# A minibinder against the loops of a DUF2237 protein

A phenylalanine on a loop of the target, a DUF2237 domain-containing protein, lay against side chains from two helices of the starting 63-residue minibinder. The surrounding site was also mostly loop, and included two tryptophans and a histidine.

Target sequence: MPVVRQTPGRQSKQMPSQQQEQKPVGQGDLNVLGGALEGCSCEPMTGWFRDGLCRTDPSDLGQHSVCCVMSERFLNYSKAQGNDLSTPVPEFGFTGLKPGDHWCVCAPRWKQAYDDGMAPPVRLEATEHTTLQVIPLDILKSHAHQGIS

Starting binder: MDKKTIKKYVEAIEEYGQSQLQQLFRGILKDSLSIEELKELKKEYPGEPSQFVFSSLLKEKEQ

Predicted starting complex, target first:
């Protein structure tokens, strides 16, 4: 039986499900979906390298790799956990995050929030691929930000 | 950057212990400090939050 589940009359020629090896040109970073890493935010400016990308490297021990959409719920939770993202710190040019802002959150901090049922939405295309070493993809997908329409 | 200002930033990182300050602080110090100054700061401020920043900057500058 079994042929594909498609209705009759549909062209069902399918290509081999071949993902090209995720090797962007030598300095490109990959996201958790295997594509080129998208920007997270330049306003507010975020990222370990201060370029709006949630890119990381082994020296980034906090692993600022998860591009998150801030919610009031997460901001309050994060403040209670000692990771205050909402209070301004003018001497660092940090105005505090507001709901709707995007930010490169440390992967362990996101996992902590997930374990407590408080994780914010994630932009998968802007989340760097080594995040998968800490957080399984299906968990990230369950919090995928779908964009507001 | 003078030592008083550097001390203020380091003390803020240690007091808050937060990752968002580490990324901000890293950017401020990147353009202000030499490799030698960063090595001296690593000896002077052994706290883990500060060590992340100093080690990251040293790695980047030594490439």

All structures and effects on binding here came from a prediction model, so they are presumably reasonable guesses rather than measurements. Each step edited the binder that was then the running best.

## Helix 2 and its surroundings

Step 1 changed Q to N at position 20 and F to L at position 25, and scored above the start, becoming the running best. In helix 2, N20 kept the packing against target L85 and added hydrogen bonds with N83 and the C106 backbone. L25 settled against target F92, which F25 had only grazed. Either edit could have supplied the gain.

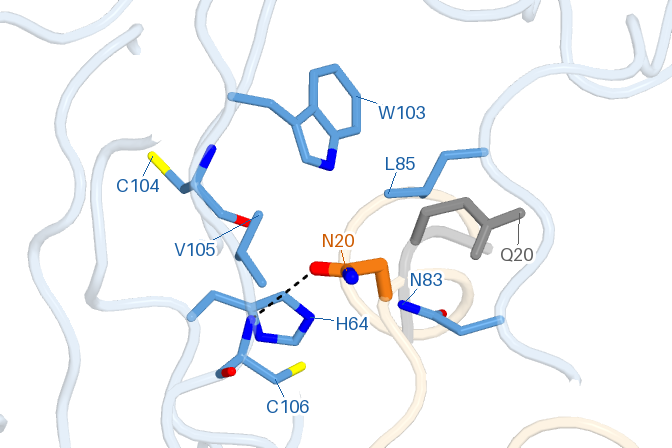
Q to N at position 20 near target N83, L85 and C106, with the old side chain gray, the new one orange and target residues blue. These views use one predicted model apiece and draw its polar contacts as dashes; the text counts only contacts that most of the models share.

Step 2, E to M at position 60 in helix 4, scored far below the running best. E60 had only brushed target F49, yet the variant could not be placed reliably. So slight a contact did not explain the drop.

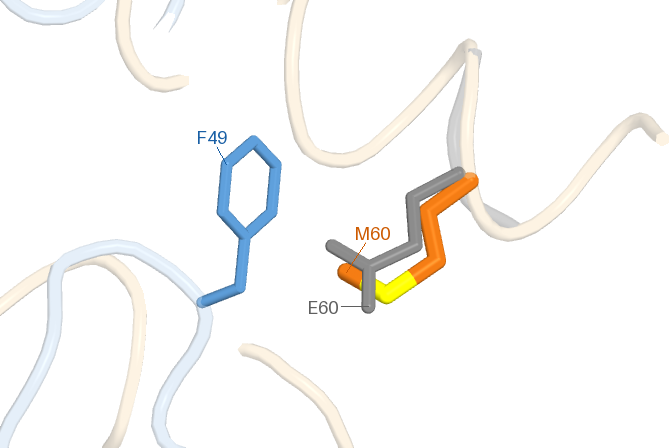
E to M at position 60 beside target F49, overlaid on the earlier pose.

Step 3 paired S to W at position 19 with R to V at position 26 and scored far below the running best. Loop residue S19 had hydrogen-bonded to target N83, while R26 had bonded to the backbone of target W48 and rested on W48 and F49. No dependable pose emerged, perhaps because tryptophan crowded the loop or valine lacked arginine's reach.

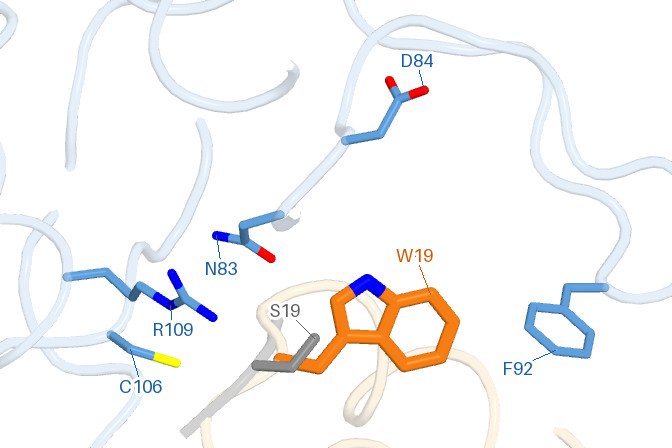
S to W at position 19 near target N83, D84 and C106.

In step 4, N to A at position 20 with K to A at position 61 scored below the running best. A20 retained its backbone bond to target N83 and its contact with L85, but lost the N83 packing and C106 bond. Position 61 had no lasting contact in either form, making the shortened residue 20 the likelier cause.

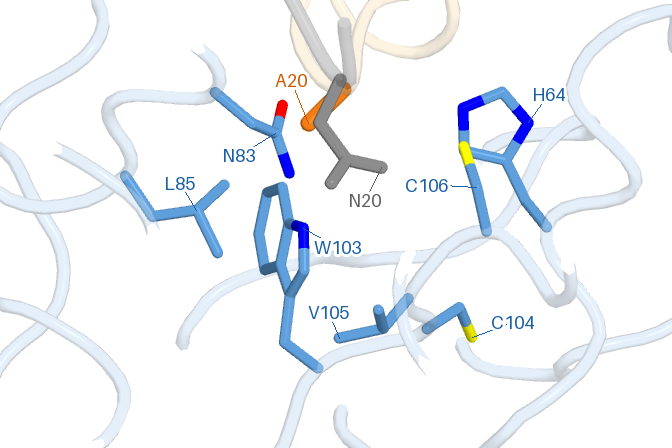
N to A at position 20 near target N83, L85 and C106.

## The flanking helices 1 and 4

Step 5 changed F to Y at position 52 and E to K at position 60, both in helix 4, and scored below the running best. F52 had leaned on target S59 and L61, whereas Y52 kept only L61. K60 reversed a charge and lost the faint touch on target F49. The two effects could not be separated.

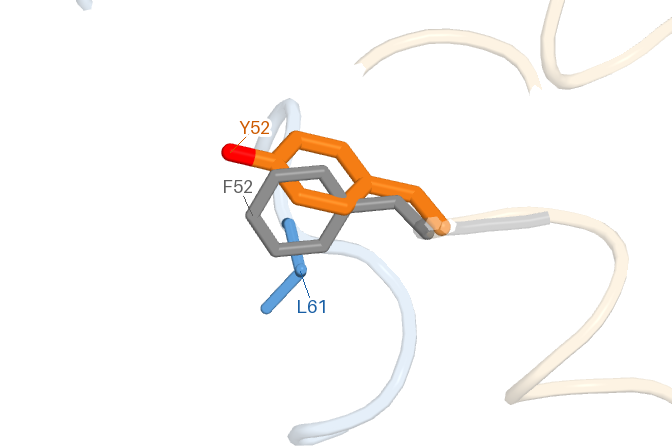
F to Y at position 52 beside target L61, with the old binder overlaid on the new pose.

Step 6, Y to T at position 9 with F to K at position 52, scored about level with the running best and was not kept. In helix 1, T9 gave up the packing on target F92. K52 preserved contact with target S59 and L61, plausibly through its long carbon chain, and binder Q18 gained contact with target G62. A loss and a gain may have cancelled.

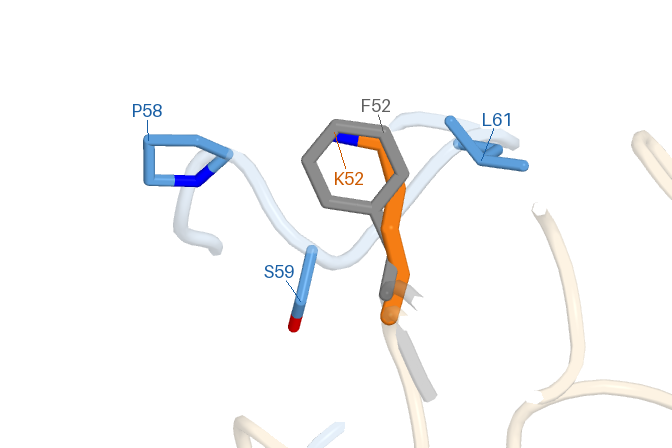
F to K at position 52 near target P58, S59 and L61.

With Y to R at position 9 and N to Q at position 20, step 7 scored far below the running best. R9 left target F92 for E91, bonding to its backbone. Q20 kept asparagine's partners and added packing on target V105 and C106. That cast suspicion on arginine itself, since losing the same F92 contact had been tolerated in step 6.

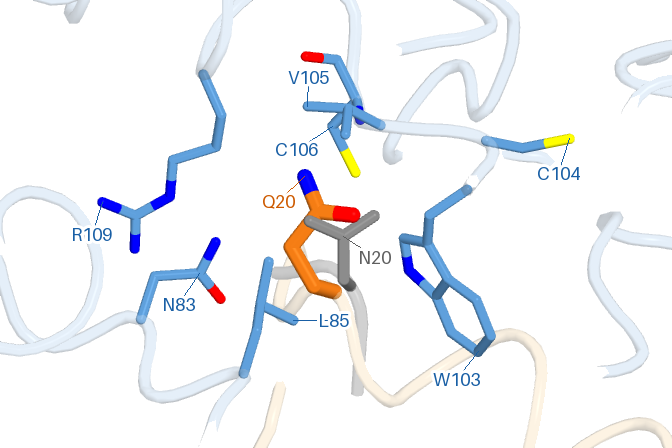
N to Q at position 20 near target N83, V105 and C106.

## The middle of helix 2

Step 8 combined G to V at position 17 with Q to V at position 23, scoring below the running best. Q23 had hydrogen-bonded to target T46 and R50 and the backbones of G47 and C104. Valine, with no polar side chain, kept only packing on target W48 and H64. Loop residue V17 met target L61, and binder N20 switched a bond from target C106 to W103. The lost glutamine network was the most plausible cost.

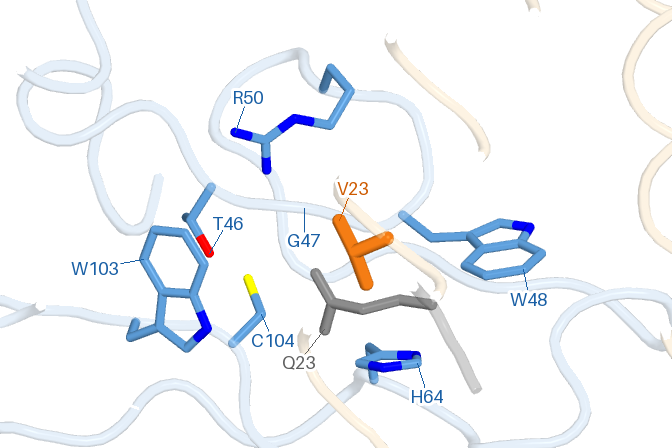
Q to V at position 23 among target T46, G47, R50 and C104.

Step 9 changed Q to D at position 23 and F to Q at position 52, and scored far below the running best. D23 formed a salt bridge with target R50 but lost the bonds to T46, G47 and C104, while Q52 kept only target L61. The binder shifted, bringing its T5 and Y9 against target F92 and V89, respectively. Aspartate is shorter than glutamine and lacks its hydrogen-bond donor, which the charge pairing probably could not offset.

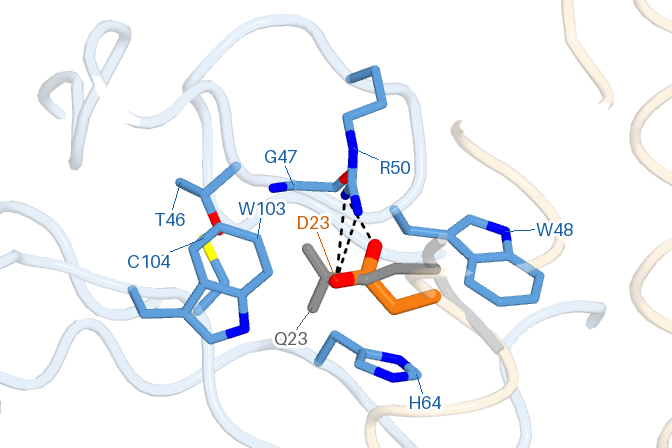
Q to D at position 23 among target T46, R50 and H64.

A single edit, G to R at position 27, left step 10 scoring far below the running best. Glycine had just reached target R50, and the variant's placement was uncertain. A bulky, positive side chain beside another arginine may have caused crowding or repulsion.

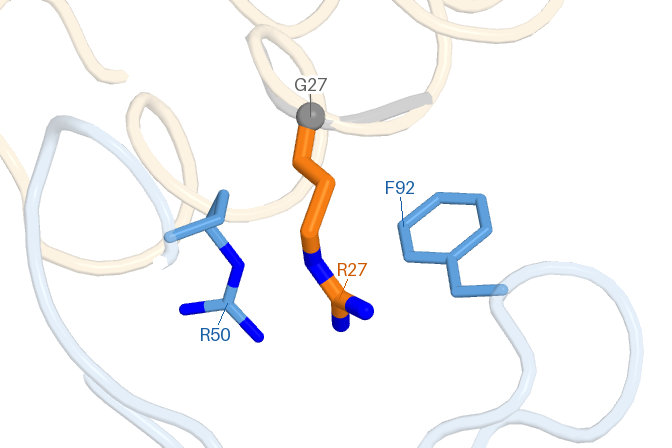
G to R at position 27 near target R50 and F92, overlaid on the earlier pose.

## Contacts from helices 2 and 4

Step 11, P to A at position 49 with F to K at position 52, scored above the running best and replaced it. A49 skimmed target L61 as proline had, and K52 retained target S59 and L61. Binder S56 gained a hydrogen bond to target D57 and binder Q18 met target G62, although binder R26 lost its bond to target W48. Alanine may have suited helix 4, or lysine the nearby acidic D57, but neither edit was tested alone.

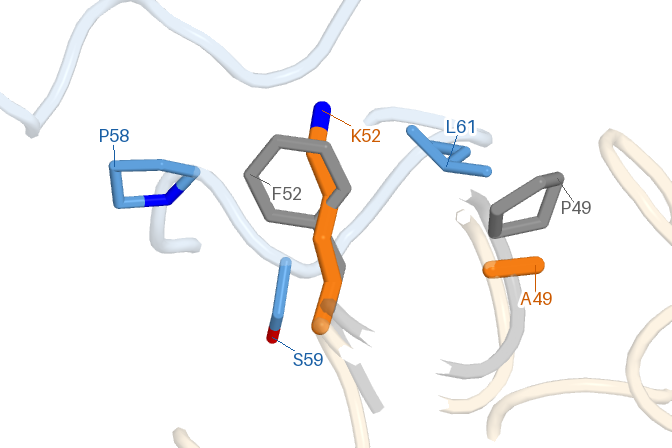
P to A at position 49 and F to K at position 52 near target P58, S59 and L61.

Step 12 introduced N to M at position 20 and E to M at position 60, and scored below the running best. M20 lay against target L85, F94 and W103 but lost the hydrogen bonds with H64 and N83. M60 had no persistent contact, and binder S56 lost its bond to target D57. Hydrophobic packing may have been a poor substitute for polar bonds, though the edit at 60 had already been costly alone.

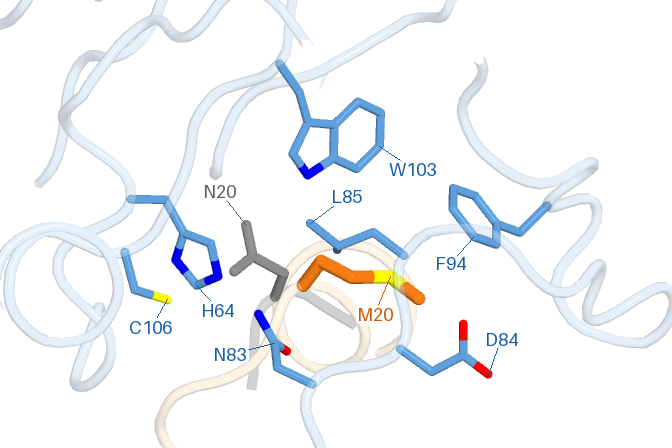
N to M at position 20 near target L85, F94 and W103.

In step 13, R to M at position 26 and S to H at position 56 together scored far below the running best. M26 held target W48 but released F49. H56 packed against target F49 and S59 in place of serine's hydrogen bonds to D57 and S59. Binder N20, L21 and V53 each lost a contact too, suggesting a disturbance across the interface.

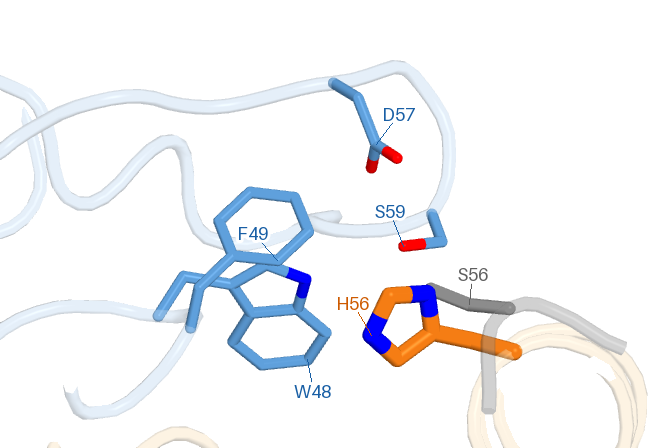
S to H at position 56 near target F49, D57 and S59.

## Helices 1 and 2 and their connecting loop

Step 14 changed Y to F at position 9 and I to L at position 28, and scored on a par with the running best, which stayed in place. Both new side chains still covered target F92, though F9 lacked tyrosine's bond to the target E91 backbone and a few contacts elsewhere lapsed. Keeping hydrophobic cover apparently sufficed.

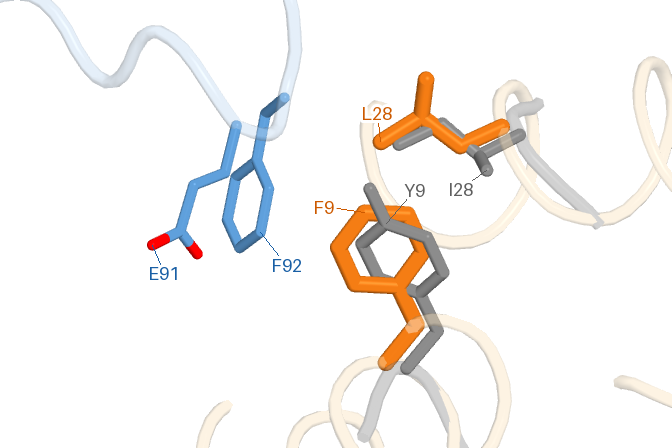
Y to F at position 9 and I to L at position 28 beside target E91 and F92.

Step 15, Q to Y at position 18 with L to E at position 25, scored below the running best. Y18 added contacts with target P108 and R109. E25 still touched target F92, but binder Y16 and L21 no longer did. Placing a charge in that hydrophobic cluster was a plausible cause, though not an isolated one.

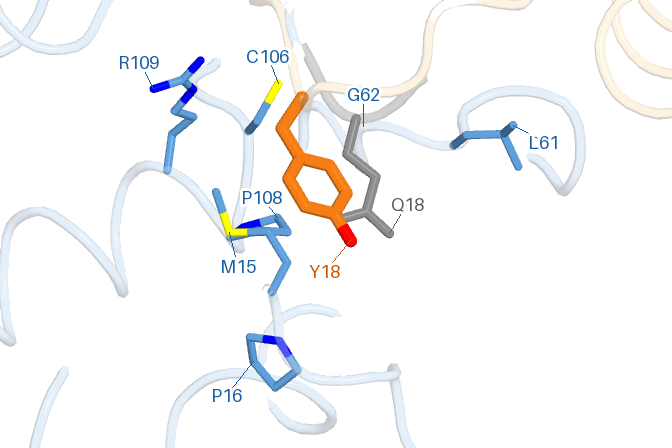
Q to Y at position 18 near target G62, P108 and R109, with the old binder overlaid on the new pose.

Made alone in step 16, N to Q at position 20 scored about even with the running best and was not carried forward. Q20 traded hydrogen bonds with target H64 and N83 for one to the C106 backbone, still packing against N83 and L85. Either amide seemed to serve, pointing to L25 for the gain in step 1 and R9 for the drop in step 7, although the backgrounds differed.

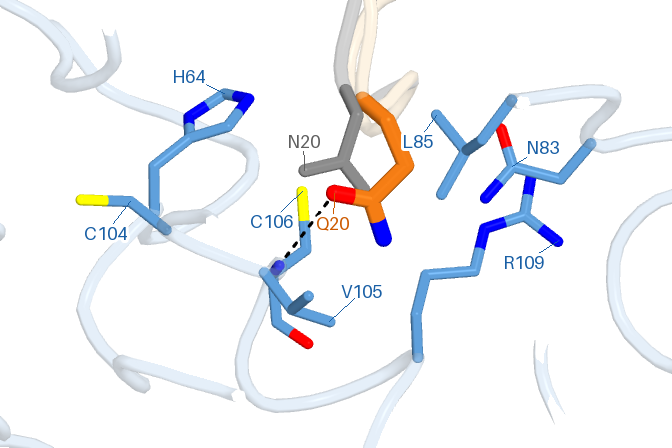
N to Q at position 20 near target H64, N83 and C106.

Step 17 changed A to I at position 12, scored above the running best and was kept. Where alanine had scarcely reached target F92, isoleucine packed against the ring, probably filling spare room. Binder Y9 now bonded to the target E91 side chain and binder N20 met target W103, while binder Y16 left F92.

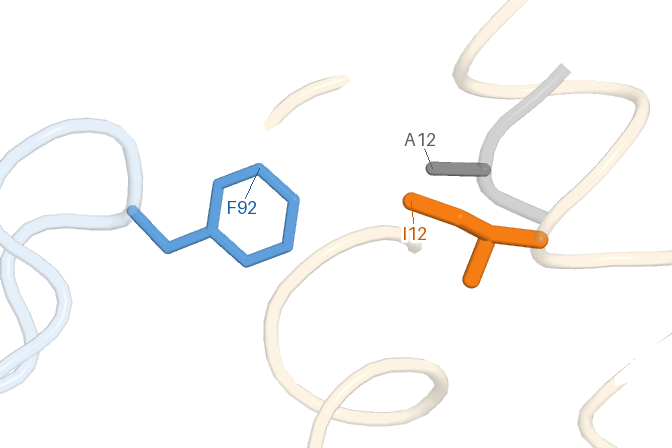
A to I at position 12 beside target F92.

## The interface as a whole

The overall best came from step 17 and scored far above the start, with a confidently predicted interface. Its retained edits gave it I12, N20, L25, A49 and K52.

Final binder: MDKKTIKKYVEIIEEYGQSNLQQLLRGILKDSLSIEELKELKKEYPGEASQKVFSSLLKEKEQ

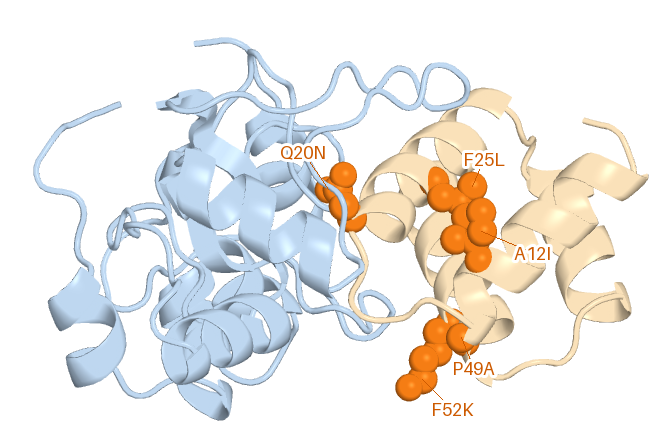
The final complex, with the target pale blue, the binder pale orange and side chains that differ from the start as orange spheres.

The predictions favored hydrophobic cover around target F92 from binder positions 9, 12, 21, 24, 25 and 28, with an aromatic ring accepted at 9 and isoleucine preferred to alanine at 12. Alongside it, they favored polar contacts: glutamine at 23 for its hydrogen-bond network, either amide at 20, and serine at 56 facing target D57 and S59. The higher-scoring designs also kept S19 in the binder loop and R26 across target W48 and F49, and lysine fitted at 52.

On single-edit evidence, the predictions disfavored arginine in place of glycine at 27 and methionine in place of glutamate at 60. Paired edits argued, less directly, against arginine at 9, tryptophan at 19, nonpolar residues at 20, a negative charge at 25, and the replacements tried for binder Q23, R26 and S56.